# Side-chain substitutions in a minibinder against a DUF1493 protein

The target was a DUF1493 domain-containing protein from Gammaproteobacteria.

Target sequence: MNPVTKQEVEAIFLKQTGLRPEELFPSSRLEQDCGITGDDAWELLEAIQEKFGTDLSDLDFELYFHGEAEGLLSRLLNRSREKHRLAFPVTVNHLFQVVEKGKWFAPPKVRKI

Starting minibinder sequence: PERLPSEERKAAKHEIRDLIDELRKHGASPEEVEEAWALHRGVSELPKDVVLDSIAAARERVAALAQ

Backbone model:
């Protein structure tokens, strides 16, 4: 990835979270490690789309991030989606790859607990 | 319940991150530090009053430890 593009993605991320640059590991999970979920995840993704033109139309948000609103049906589905979110985490490195490709694609499944 | 607006959420996350450094500097327990990390992760989902009250409590804890 172009180092300037990587720095620009990192800047969006650091502005959102207040984290230190040395806390952004390629393996850091956006939701589980960085607390980027709900409206914050939407805002980060929108900033990415605006800055780089990344096509996020294939992203099924609730498979990867907790949503803001919960109804009864959504709570029943959240158990299954919670398992999916842990198995398919969106990492900092995955976000770099999505930006580099210009289009959303699913992160790899992790096998670790 | 009303959540913090976008810019205020970002400011809260930045302040909480700074408070985590202050808690560690002044010898807060690992449990207290983890509570602050949990608060940092939860800003986007928690009610506004819960976030603000928790930040105020963390500020008071830092002040008490710094004596």

All structures and binding effects described here were inferred by computation, not observed experimentally.

## 1. K13V

When K13V was introduced, the predicted verdict for binding was severe impairment. K13, in the binder's first helix, had rested against target T17 and formed a salt bridge with target D40. With valine, no reliable complex was obtained, suggesting that a short, nonpolar side chain could not replace the reach and polar tip of lysine.

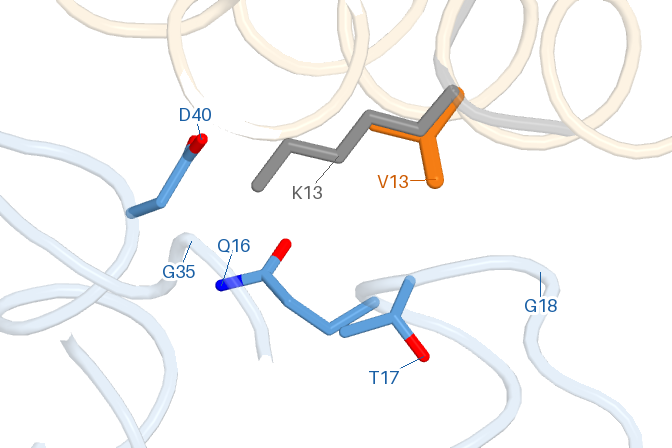
K13V overlaid on the earlier pose near target T17 and D40, with the old side chain gray, the new one orange and target residues blue. Dashes in these pictures mark polar contacts in a single prediction; the text counts only contacts that most of the models share.

## 2. R3K

The R3K design was a predicted improvement and became the running best. In the binder's N-terminal loop, arginine had formed salt bridges with target D39 and E68, whereas lysine hydrogen-bonded to the E68 backbone. Binder R9 now paired with E68, and binder S6 bonded to target D40. This rearrangement may have outweighed the lost pairings and a new, unfavorable approach of binder E7 to target E43.

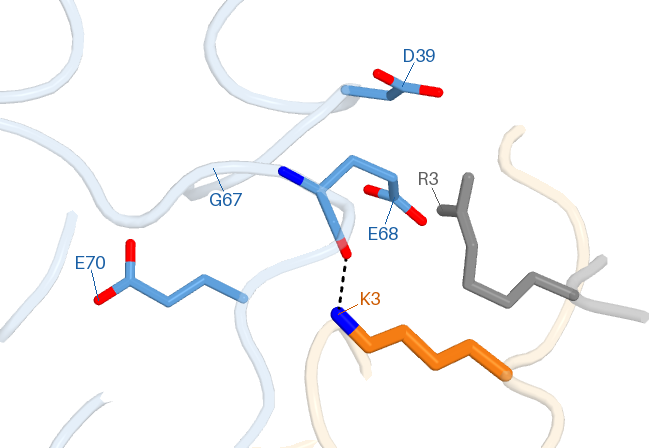
R3K beside target D39 and E68.

## 3. R9L

Predicted affinity for the R9L variant fell sharply. From the first helix, R9 had bridged to target D40 and E68. Leucine offers these carboxylates neither charge nor hydrogen bonds, which probably explained why the design could not be placed on the target with confidence.

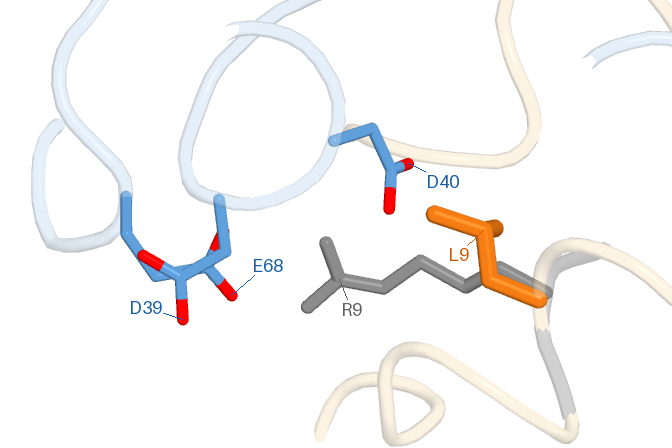
R9L overlaid on the earlier pose near target D39, D40 and E68.

## 4. K10I and H40W

Following K10I and H40W, the modelled complex was more stable, and both were carried forward. I10 kept lysine's contact with target Q16 but gave up its salt bridge to target E43. In the second helix, W40 preserved histidine's hydrogen bond to the target T17 backbone and its packing against T17 and L19, while also reaching C34.

Binder K13 exchanged its pairing with target D40 for a bond to the C34 backbone, and binder E7 no longer lay close to target E43. The larger ring plausibly improved packing, but neither substitution was tested alone.

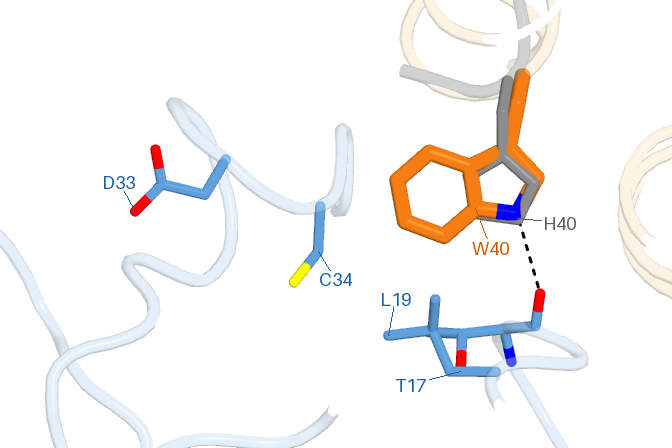
H40W among target T17, L19, D33 and C34.

## 5. I10Y and D21Q

The next design combined I10Y and D21Q, which were predicted to hurt binding badly. I10 had lain against target Q16, and D21, further along the first helix, had paired with target R20. No dependable binding mode emerged. The bulk of tyrosine, the loss of the negative charge, or both could have been responsible.

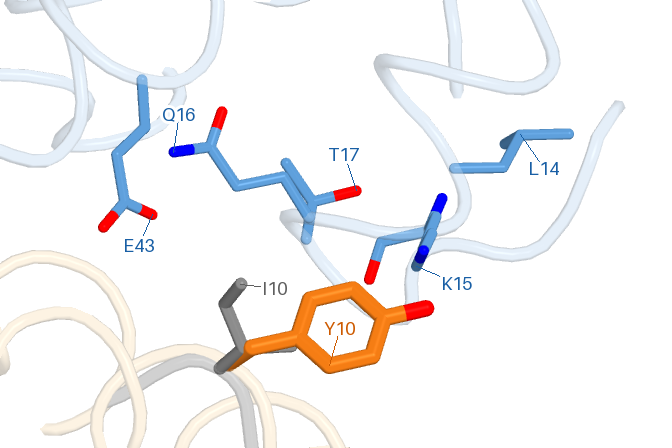
I10Y overlaid on the earlier pose near target K15, Q16 and E43.

## 6. R41Q and E45N

According to the model, R41Q and E45N probably left recognition of the target intact, and the running best stood. In the second helix, Q41 retained arginine's contact with target D33 and added a hydrogen bond to the Q32 backbone. In the following loop, N45 replaced glutamate's salt bridge to target R75 with a hydrogen bond and lost contact with T37. Neutral amides appeared to be adequate substitutes here.

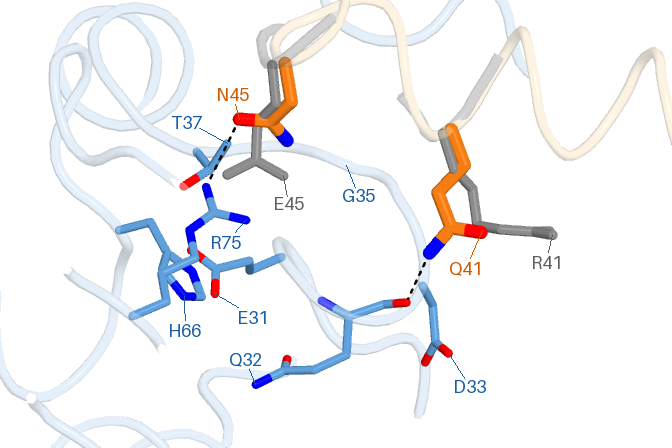
R41Q and E45N near target Q32, D33, T37 and R75.

## 7. I10V, H14K, D18N and D21F

With I10V, H14K, D18N and D21F, the computed verdict was a large impairment. Along the first helix, I10 had touched target Q16, H14 had hydrogen-bonded to the backbone of target K15 and G18, and D18 and D21 had paired with target R20. The variant had no credible placement. Removing the acids facing R20 was a plausible cause, though not an isolated one.

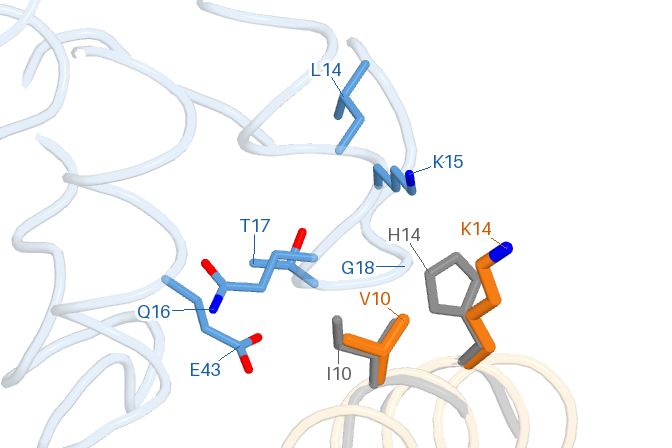
H14K and I10V overlaid on the earlier pose near target K15, Q16 and G18.

## 8. R41Q

R41Q alone brought essentially no predicted change from the running best and was not retained. Glutamine again lay against target D33, as arginine had, and bonded to the Q32 backbone. The positive charge seemed dispensable, and the added hydrogen bond gave no evident advantage.

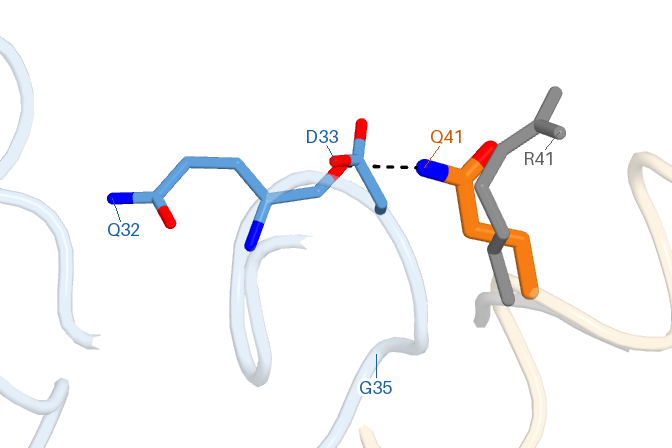
R41Q beside target Q32 and D33.

## 9. R9E and R17H

Predicted affinity for the variant carrying R9E and R17H dropped steeply, and its position on the target was unresolved. R9E put a negative charge where arginine had engaged target D40 and E68, making repulsion likely. R17, also in the first helix, had lain against target G18 and R20 and reached E23, a salt bridge that the shorter, mostly neutral histidine was unlikely to preserve.

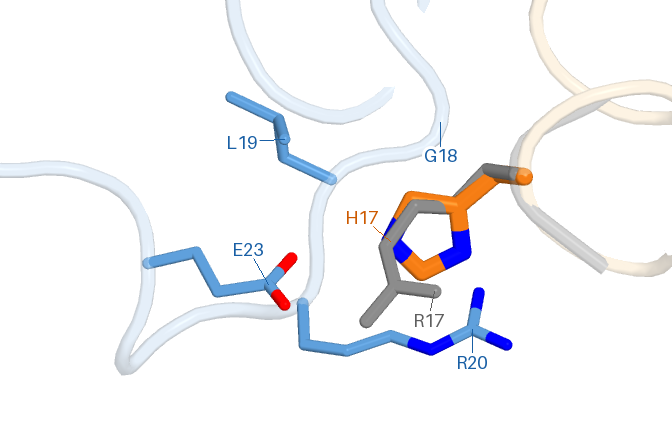
R17H overlaid on the earlier pose near target G18, R20 and E23.

## 10. D53A

Following D53A, the modelled complex was about equally stable, and the running best was kept. Neither aspartate nor alanine at this third-helix position made lasting contact with the target, consistent with a site outside the interface.

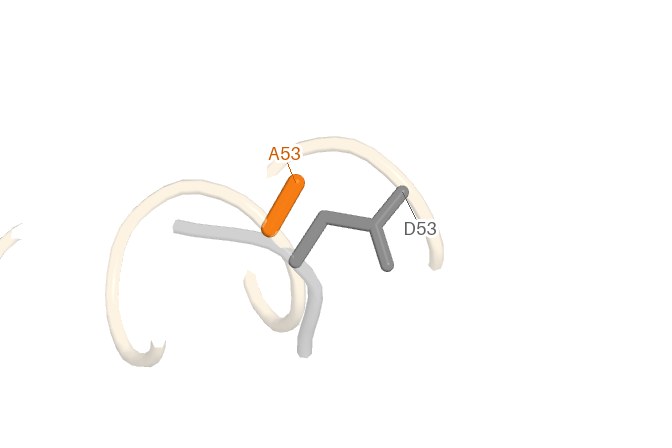
D53A, with no target residue near enough to be drawn.

## 11. S6K, R9S, R17K and D21Q

Another design combined S6K, R9S, R17K and D21Q, which were predicted to weaken binding greatly. S6 had hydrogen-bonded to target D40 and E43, while R9, R17 and D21 had paired with target D40 and E68, E23, and R20, respectively. No convincing complex formed. Losing R9 might have sufficed, given the R9L result, so little could be inferred about the others.

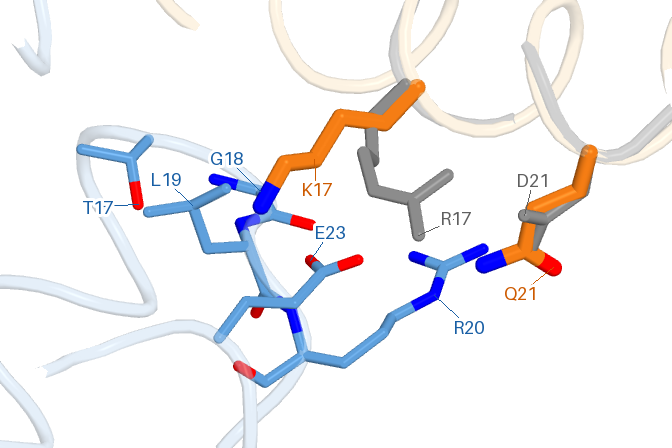
R17K and D21Q overlaid on the earlier pose near target R20 and E23.

## 12. S6H, R9H, I10Q and W37R

According to the model, S6H, R9H, I10Q and W37R probably impaired recognition severely, leaving no trustworthy pose. The first-helix substitutions altered residues that had met target D40, E43, E68 and Q16. In the second helix, W37R replaced an aromatic ring resting on target L19 with a charged group. Both ionic pairing and hydrophobic packing may have suffered.

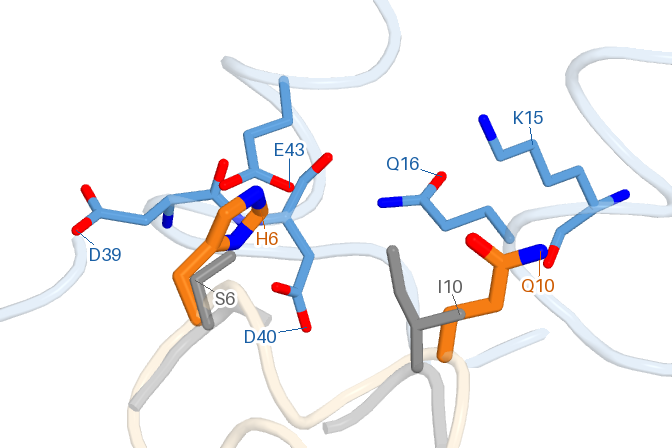
I10Q and S6H overlaid on the earlier pose near target Q16, D40 and E43.

## 13. S6T, K13A, D21I and E45Q

When S6T, K13A, D21I and E45Q were introduced, the predicted verdict was again severe impairment, with no well-defined complex. Alanine could not reproduce K13's bonds to the backbone of target C34 and G35, nor isoleucine D21's pairing with target R20. These seemed likelier causes than the milder changes at S6, which had bonded to target D40 and E43, and E45, which had paired with target R75.

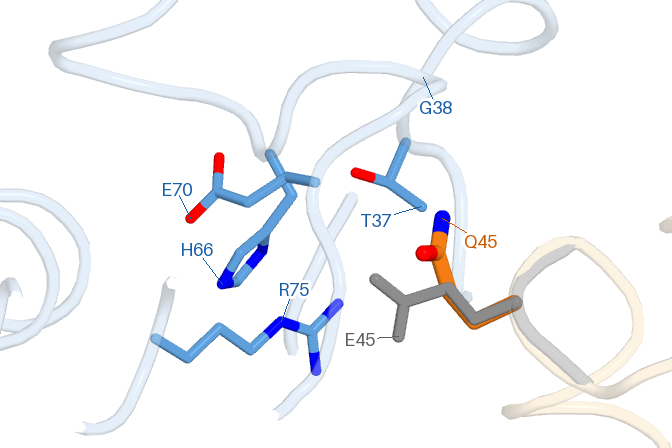
E45Q overlaid on the earlier pose near target T37 and R75.

## 14. I10R, K13R, R41Q and E45N

The design with I10R, K13R, R41Q and E45N was a predicted improvement and became the running best. R10 kept the contact with target Q16 and restored a salt bridge to E43. R13 still lay against target T17, but traded lysine's backbone bonds at C34 and G35 for one at Q16, packing against I36 and a salt bridge with D40. Q41 bonded to the backbone of target Q32 and D33, and N45 to target R75.

Binder K3 also gained a salt bridge with target E68, while S6 and H14 lost their bonds to target D40 and G18, respectively. Because R41Q and E45N had earlier made little difference, the gain probably came from the arginines, whose charges suited this acidic surface.

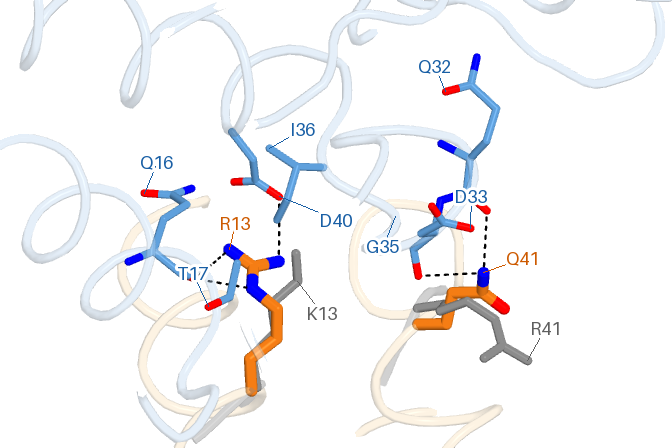
K13R and R41Q near target Q16, T17, Q32, D33, I36 and D40.

## 15. K3Y and D18W

Predicted affinity for the variant with K3Y and D18W fell markedly. K3 had engaged both the backbone and the carboxylate of target E68, and D18 had paired with target R20. The binder still docked, but neither aromatic replacement made persistent contact, and binder R13 lost its packing against target I36. New contacts elsewhere, including binder W37 against target E23, apparently did not compensate.

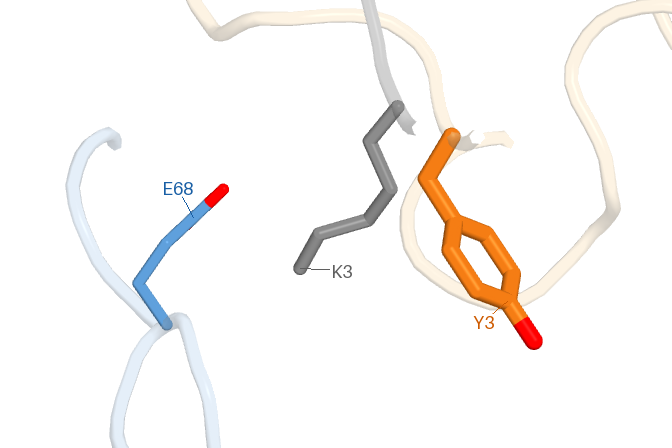
K3Y near target E68.

## 16. R13K

Following R13K, the modelled complex was less stable, so arginine was retained. Lysine kept the contact with target T17 and returned to the backbone of C34 and G35, giving up the interactions with Q16, I36 and D40. This reversion isolated a contribution from R13, whose longer side chain and broad guanidinium group probably spanned the site better.

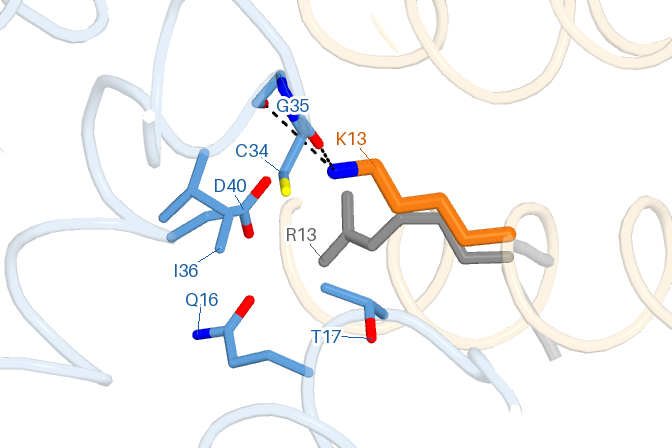
R13K among target Q16, T17, C34, G35, I36 and D40.

## 17. R9Q, R10H, D21E and S44A

A further design combined R9Q, R10H, D21E and S44A, which were predicted to hurt binding substantially. R9 and R10 had paired with target D40, E68 and E43, and D21 with target R20. The loop residue S44 had hydrogen-bonded to target D40 and the G35 backbone. No reliable pose remained. D21E preserved its charge, so weakened pairing with the target's acids was the likelier explanation, although no substitution was isolated.

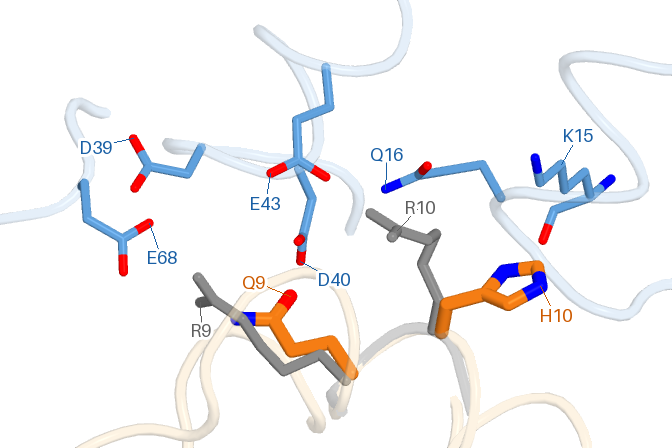
R10H and R9Q overlaid on the earlier pose near target D40, E43 and E68.

## What the predictions favored

Design 14 was the best overall and was predicted to bind far better than the starting minibinder, with a confidently modelled interface. It carried R3K, K10R, K13R, H40W, R41Q and E45N.

Final sequence: PEKLPSEERRAARHEIRDLIDELRKHGASPEEVEEAWALWQGVSNLPKDVVLDSIAAARERVAALAQ

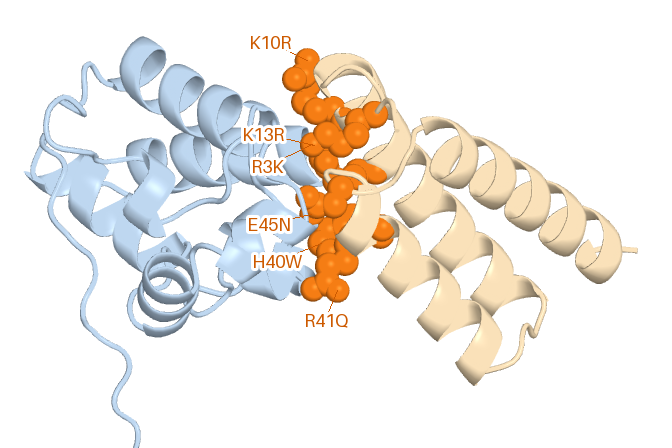
The final complex, with the target pale blue, the binder pale orange and side chains that differ from the start as orange spheres.

The predictions favored long, positive side chains facing target D40, E43 and E68. The evidence was clearest for binder R9 and R13 and for lysine over arginine at position 3, whereas position 10 accommodated isoleucine as well as arginine. Further along the helix, the favored design kept H14 against target K15 and G18, R17 paired with E23, and aspartates at 18 and 21 facing R20, although none was varied alone. Binder W37 and W40 supplied aromatic packing around target L19, small polar S6 and S44 added hydrogen bonds, and positions 41 and 45 tolerated neutral amides.

The changes to avoid, on these predictions, were replacing R9, placing a short nonpolar residue at 13 and, less certainly, removing the acids opposite target R20 or exchanging charged interface residues for bulky aromatics.